Q: The target is a DUF551 domain-containing protein, with this sequence: MTEQTFKIKPIDVPGDLDSYWFHPDIAKHDTITDGAEHYTNEQWLQLKKNLGIEIIYDHWDYQDIPEIPSDDSADWSNWKPVPPEEGLFLIAAYDTEDGPVLWWAKEKEEG

The starting minibinder is: SKKERLYELRKQLREVKKQIRELLGLAEPFRSSRRVDALLKYAAKKFKGDPAKLAEAERLIKEYARLVREYERVKREQ

The predicted pose of the binder on its target:
């Protein structure tokens, strides 16, 4: 048994998802540096390994979210995104110039 | 309308990002689109000794930057 393998865990999600939120343990394990805002395929795979989970990248267009007012500076408070499958927990939520992004993690179960 | 213009720009941004990802071997997540200098730096490293691929990467990244500026400009209108 190793007790040194890290595994990111669910935490309470902020009520205000439009505040550029990342699970606090992501920064400790992140694979991008020097202000990079992109991942190579290797860095993304390594980040998932570092966090001990699978990640679903859930990218929306504002056109598809009627709960958010029509201007893109909108308040997300009425938007209650549903995980795309069971067993997921949210670890990031942020805006981009081409729409909102959510990262859904799935905790792997033993055996 | 402003909403339609923003939607069209988001579609163009997604297409250019896809082309950048394919050329540079990048994963789907972009955390922001404001720091194109990091993409240019990576492209220069990746395509050292391949000026044709570097030129194509620079063209795509410049187009991406232009679209981001246009999107931000349209967002700020009235």
């Amino acid at each position: 048994m190793t007790e040194q393998t890290f595994k990111i865990k669910p935490i309470d999600v902020p009520g205000d998802l439009d505040s550029y939120w990342f699970h606090p343990d992501i920064a400790k394990h992140d694979t991008i540096t020097d202000g990079a805002e992109h991942y190579t395929n290797e860095q993304w795979l390594q980040l998932k390994k570092n966090l001990g989970i699978e990640i679903i990248y859930d990218h929306w267009d504002y056109q598809d979210i009627p709960e958010i007012p029509s201007d893109d500076s909108a308040d997300w408070s009425n938007w209650k995104p549903v995980p795309p499958e069971e067993g997921l927990f949210l670890i990031a939520a942020y805006d981009t110039e081409d729409g909102p992004v959510l990262w859904w993690a799935k905790e792997k179960e033993e055996g | 309308s402003k909403k339609e213009r923003l939607y069209e720009l988001r579609k163009q941004l997604r297409e250019v990002k896809k082309q950048i990802r394919e050329l540079l071997g990048l994963a789907e997540p972009f955390r922001s689109s404001r720091r194109v200098d990091a993409l240019l730096k990576y492209a220069a490293k990746k395509f050292k000794g391949d000026p044709a691929k570097l030129a194509e990467a620079e063209r795509l990244i410049k187009e991406y930057a232009r679209l981001v500026r246009e999107y931000e400009r349209v967002k700020r209108e009235q």

A: All structures and outcomes here are computed, not measured, with each effect judged by comparing predicted interfaces.

Q: The first design is L13Y, in the binder's first helix, where the leucine rests against the target's E97. What happens?

A: Predicted binding is greatly reduced, and the binder has no reliable placement on the target. A bulky, rigid ring may not fit beside E97. The starting design remains the parent.

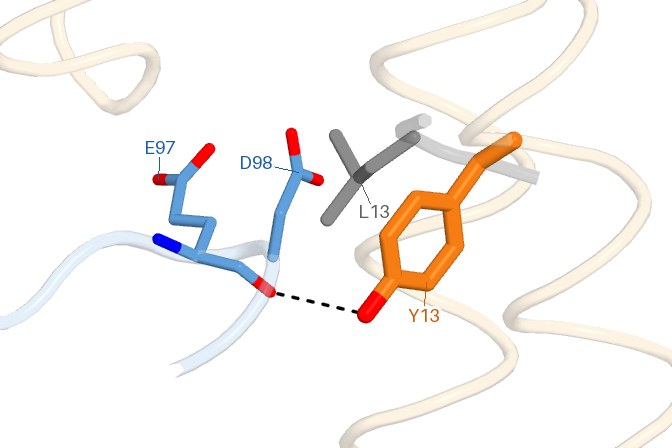
L13Y is shown near target E97 and D98, with the old side chain gray, the new one orange and target residues blue. The close-ups each come from a single predicted structure, whose polar contacts are dashed; some don't hold up in repeat predictions, and the text doesn't count them.

Q: In the same helix, L6 only grazes the target's D72. What does L6D do?

A: It sharply reduces predicted binding, leaving the binder's position uncertain. A carboxylate is probably unwelcome near this acidic surface, and losing leucine could also destabilize the helix.

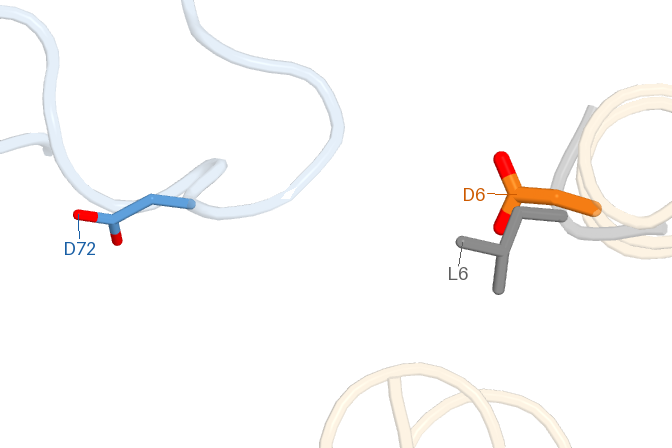
L6D is shown with target D72.

Q: S32, in the loop after that helix, lies against the target's E37 and hydrogen-bonds to it. How does S32G fare?

A: Predicted binding is improved, so this becomes the parent. Glycine only brushes target Y20 and E37, but the binder's F30 now meets target H38, and the backbone of its R34 bonds to E37. Glycine's flexibility may let the loop settle more closely.

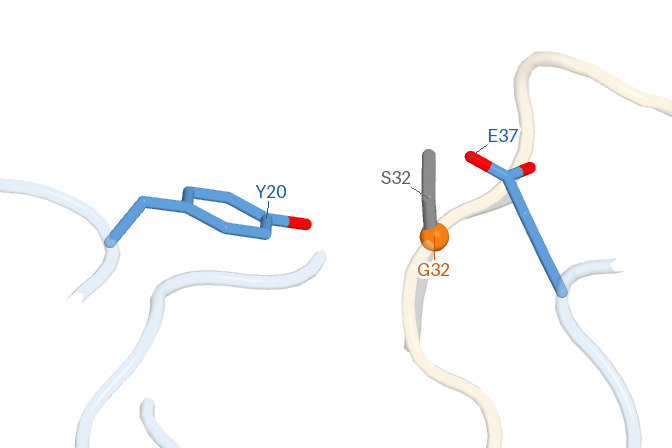
S32G is shown with target Y20 and E37.

Q: Back in the first helix, K17 touches the target's D98 and forms a salt bridge with it. What about K17A?

A: There is a large reduction in predicted binding. Alanine makes no lasting contact, and the binder's P29 and Y71 lose touch with target W103 and E97, respectively. The charge pair likely helps anchor this helix.

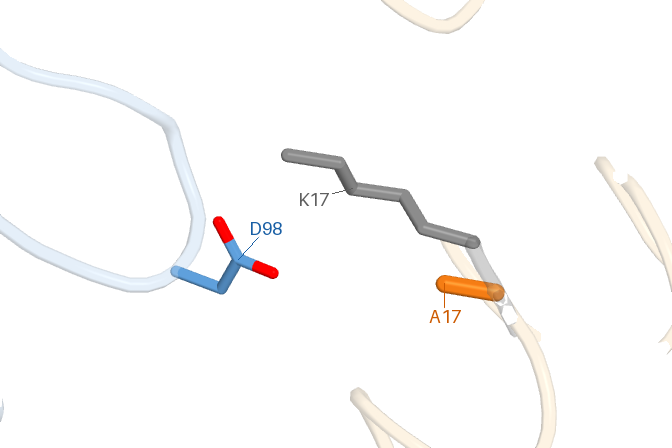
K17A is shown with target D98.

Q: Next is K3R/P29A/R35N/A38P. K3, in the first helix, contacts target S70. In the loop, P29 sits against target W44, Y57 and W103, while R35 bonds to the target's D34, G35 and E37. A38, in the second helix, touches target A36. What results?

A: Together they improve predicted binding and give the new parent. R3 and N35 make only glancing contact, A29 keeps W44 and Y57, and P38 keeps A36. The binder's F30 gains a backbone hydrogen bond to Y57. Alanine may relax the loop, and proline often suits the start of a helix, but no single replacement can take the credit.

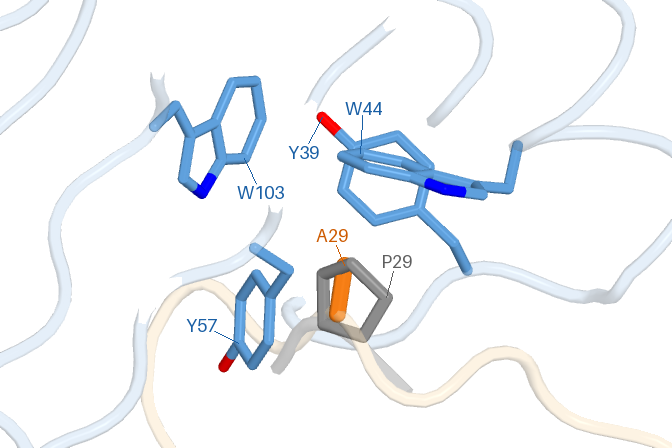
P29A is shown with target Y39, W44, Y57 and W103.

Q: The loop's R31 forms a salt bridge with target D30, lies against F22, Y39 and W103, and bonds through its backbone to Y20 and E37. What follows from R31E?

A: Predicted binding is reduced. Glutamate keeps the backbone bond to E37 and bonds to target Y94, but loses the salt bridge and the original aromatic contacts. A negative charge probably sits poorly near D30.

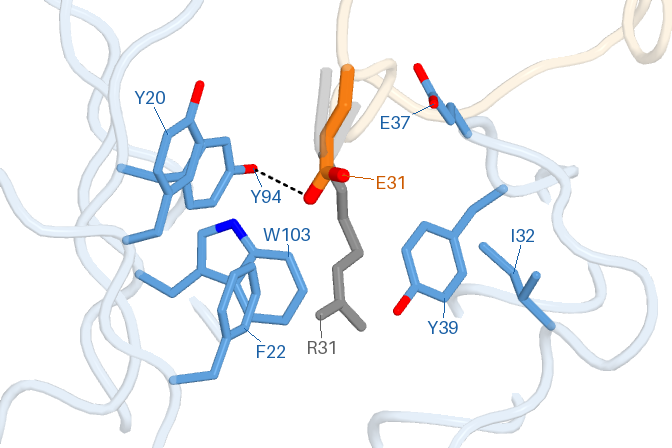
R31E is shown with target Y20, F22, E37, Y39 and Y94.

Q: Y64, in the third helix, has no persistent contact with the target. And Y64L?

A: This improves predicted binding and is carried forward. Leucine doesn't engage the target either, yet the binder's L13 and K17 gain contact with target D98, and its R34 with E37. The effect looks indirect, perhaps through how the binder's helices fit together.

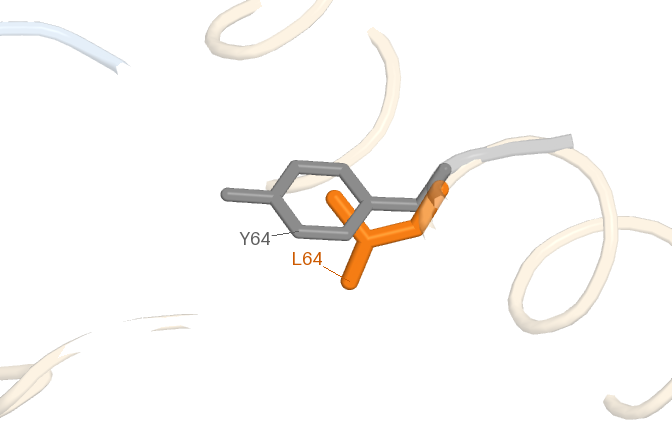
Y64L is shown, with no target residue close enough to be drawn.

Q: The first helix's L13 now touches both E97 and D98 on the target. What does L13M do?

A: Predicted binding is essentially unchanged, and the parent stays. Methionine keeps both contacts, presumably because its flexible chain adapts where tyrosine's ring could not.

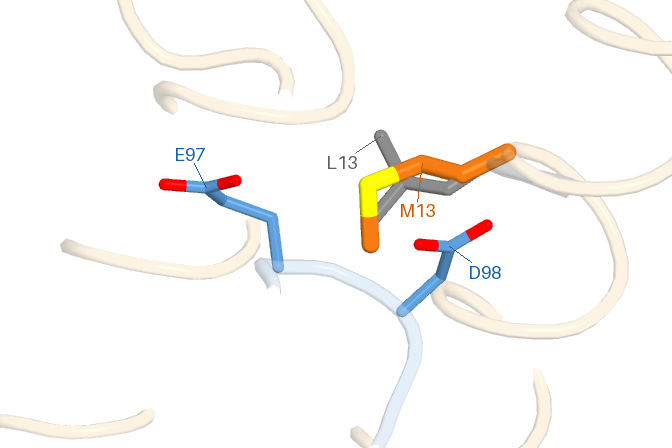
L13M is shown with target E97 and D98.

Q: Now consider K17R/A27H/L39Q/Y42E. K17 pairs with target D98. The loop's A27 touches target Y39 and W44, with backbone bonds to Y39 and N41. In the second helix, L39 and Y42 rest on target H38 and T40, respectively. How does it go?

A: The combination greatly reduces predicted binding, and the binder shifts on the target. R17 pairs with both E97 and D98, H27 adds a hydrogen bond to W44, and Q39 adds one to E37. However, E42 loses T40, and the binder's R10 loses target Y62 and D98. The new polar bonds may come at the expense of overall fit, though the cause can't be assigned to one replacement.

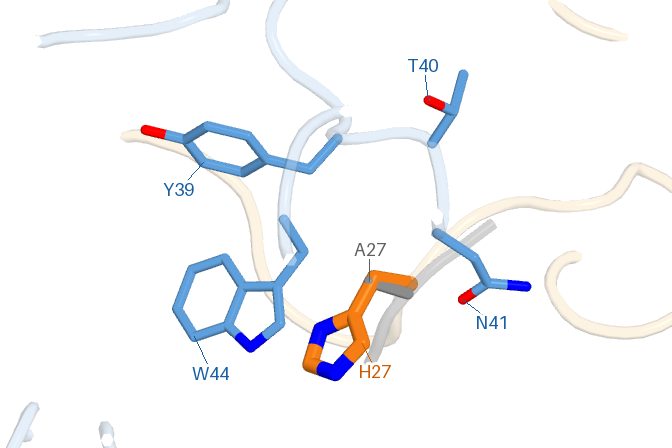
A27H is shown with target Y39, T40, N41 and W44.

Q: K75, late in the third helix, just brushes target S73 and D95. What is the effect of K75Q?

A: Predicted binding stays about level, so the lysine is kept. Glutamine makes no lasting contact, suggesting that those peripheral touches contribute little.

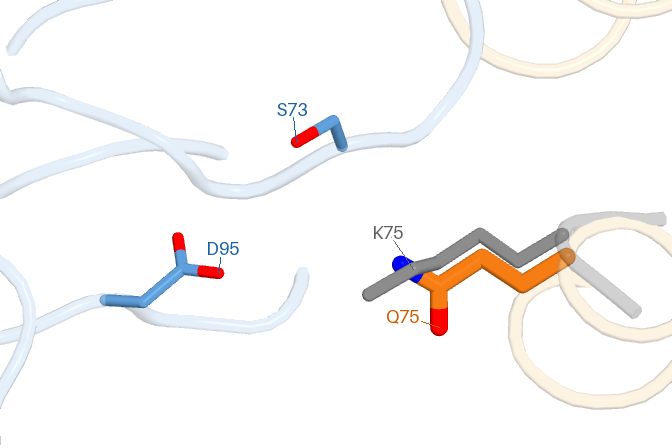
K75Q is shown with target S73 and D95.

Q: The loop's A29 lies against target W44 and Y57. What happens with A29L?

A: Predicted binding is much reduced. Leucine touches the same rings, but the binder's F30 and R31 lose their backbone bonds to target Y94 and Y20, respectively. Proline and alanine both fit here, so the longer branched side chain probably pushes the loop out of place.

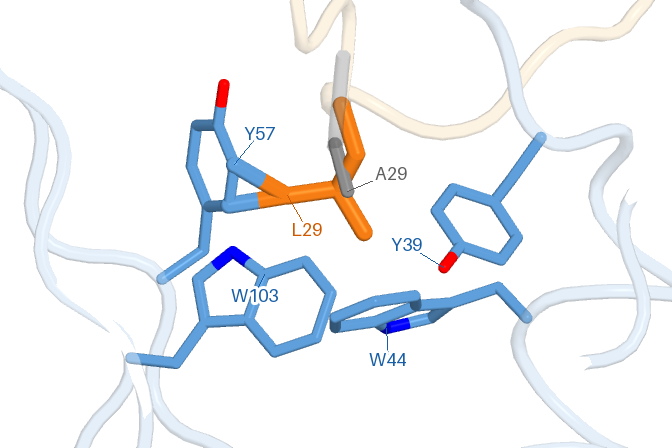
A29L is shown with target Y39, W44, Y57 and W103.

Q: Nearby, A27 touches target Y39 and W44 and bonds through its backbone to Y39 and N41. What about A27S?

A: It leaves predicted binding about the same, and the parent stands. Serine keeps those backbone bonds and the W44 contact, and adds a hydrogen bond to the backbone of Y39. The main chain seems to do most of the work, with either small side chain fitting.

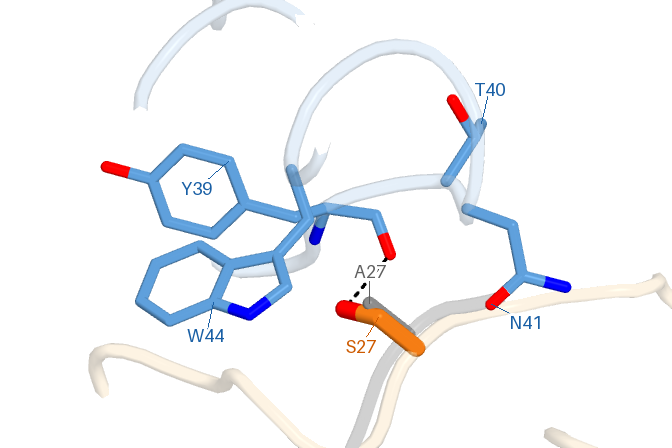
A27S is shown with target Y39, T40, N41 and W44.

Q: R10, in the first helix, contacts target D61, Y62 and D98, forming a salt bridge with D61. How does R10L compare?

A: Predicted binding is reduced. Leucine still touches D61 and D98, but loses Y62 and cannot form the salt bridge. The binder's R14 also loses its bridge to D61, so R10 likely helps organize the charge pairing on this patch.

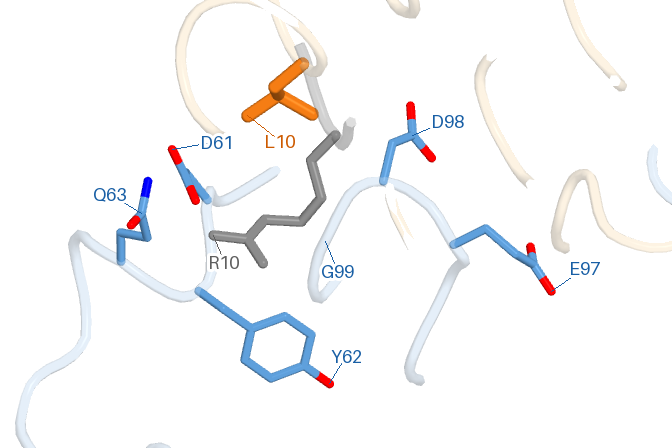
R10L is shown with target D61, Y62, Q63, E97 and D98.

Q: Take F30R/N35H/P38I/V68N. In the loop, F30 touches target H38 and has backbone bonds to Y57 and Y94, while N35 has one to E37. The second helix's P38 meets target A36, and the third helix's V68 meets E97. What comes of it?

A: The reduction in predicted binding is large, with no dependable bound arrangement from which to read contacts. Replacing the hydrophobic F30 and V68 might disturb the binder's fold, but the four effects can't be separated.

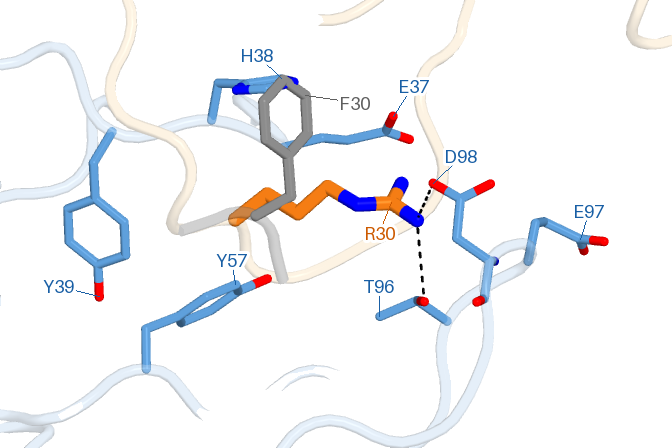
F30R is shown with target E37, H38, Y39, Y57 and E97.

Q: Another combination is L13G/E28Q/R31K/Y42E. The first helix's L13 touches target E97 and D98, and the second helix's Y42 touches T40. In the loop, E28 lies along target Y57, and R31 pairs with D30 amid F22, I32, E37 and Y39. What is the outcome?

A: Overall, predicted binding is unchanged, so none of these is kept. G13 and E42 hardly reach the target, while Q28 adds a hydrogen bond to target H59. K31 preserves the D30 salt bridge, which supports a need for positive charge there. Gains may mask losses, but neither L13 nor Y42 appears indispensable.

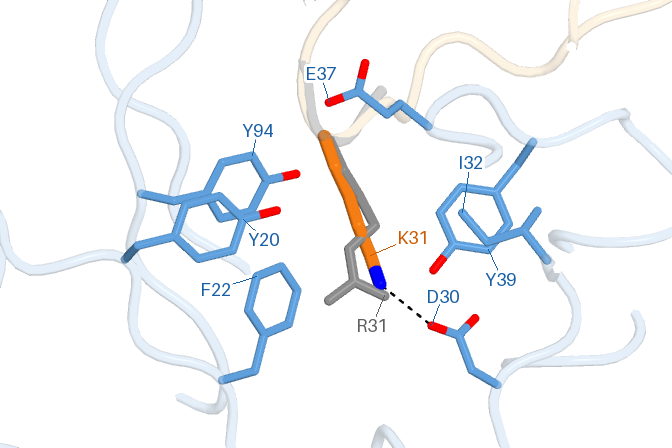
R31K is shown with target F22, D30, I32, E37, Y39 and Y94.

Q: The second helix's L39 rests on target H38. What does L39I do?

A: It makes no appreciable difference to predicted binding. Isoleucine keeps the contact, suggesting that either hydrophobic shape serves, and the parent retains leucine.

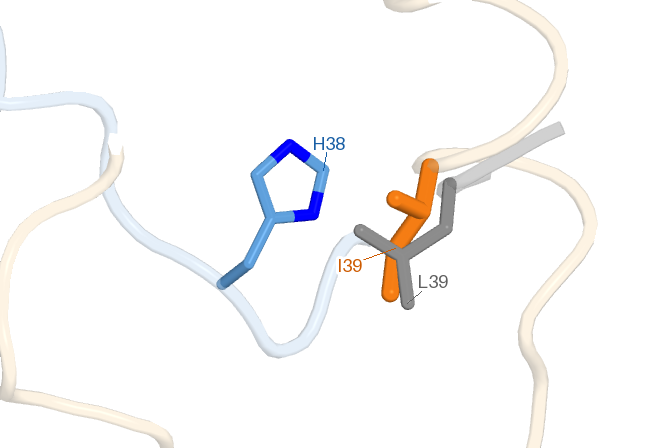
L39I is shown with target H38.

Q: Which design is best overall?

A: The one carrying K3R/P29A/S32G/R35N/A38P/Y64L, whose predicted binding is greatly improved over the start, with a confidently modelled interface: SKRERLYELRKQLREVKKQIRELLGLAEAFRGSRNVDPLLKYAAKKFKGDPAKLAEAERLIKELARLVREYERVKREQ

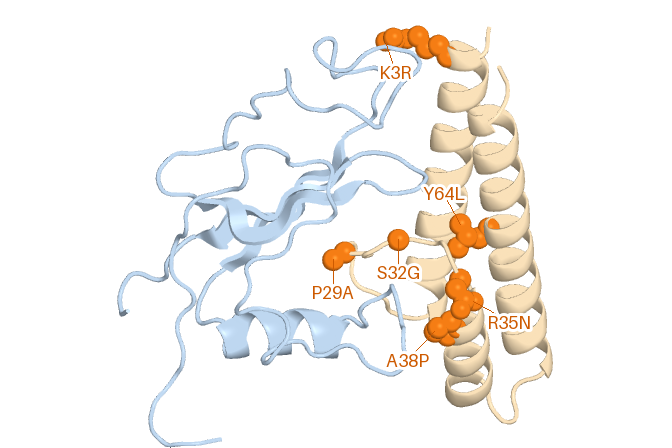
The final complex is shown with the target pale blue, the binder pale orange and side chains that differ from the start as orange spheres.

Q: What does this target want from a binder?

A: The predictions favor positive side chains facing its acidic residues: the binder's R10 and R14 at target D61, K17 at D98, and arginine or lysine at binder position 31 for D30.

They also favor a close-fitting loop, spanning binder positions 25 to 35, whose backbone bonds to target E37, Y39, N41, Y57 and Y94. Small side chains suit positions 27 and 29, against target W44, and glycine suits 32. Leucine or isoleucine at binder position 39 covers target H38, and leucine is preferred to tyrosine at 64, away from the interface.

They disfavor acidic residues at binder positions 6 and 31, removing the positive charge at 10 or 17, and bulk such as tyrosine at 13 or leucine at 29. Extra hydrogen bonds appear to be worth little if the binder's overall fit suffers.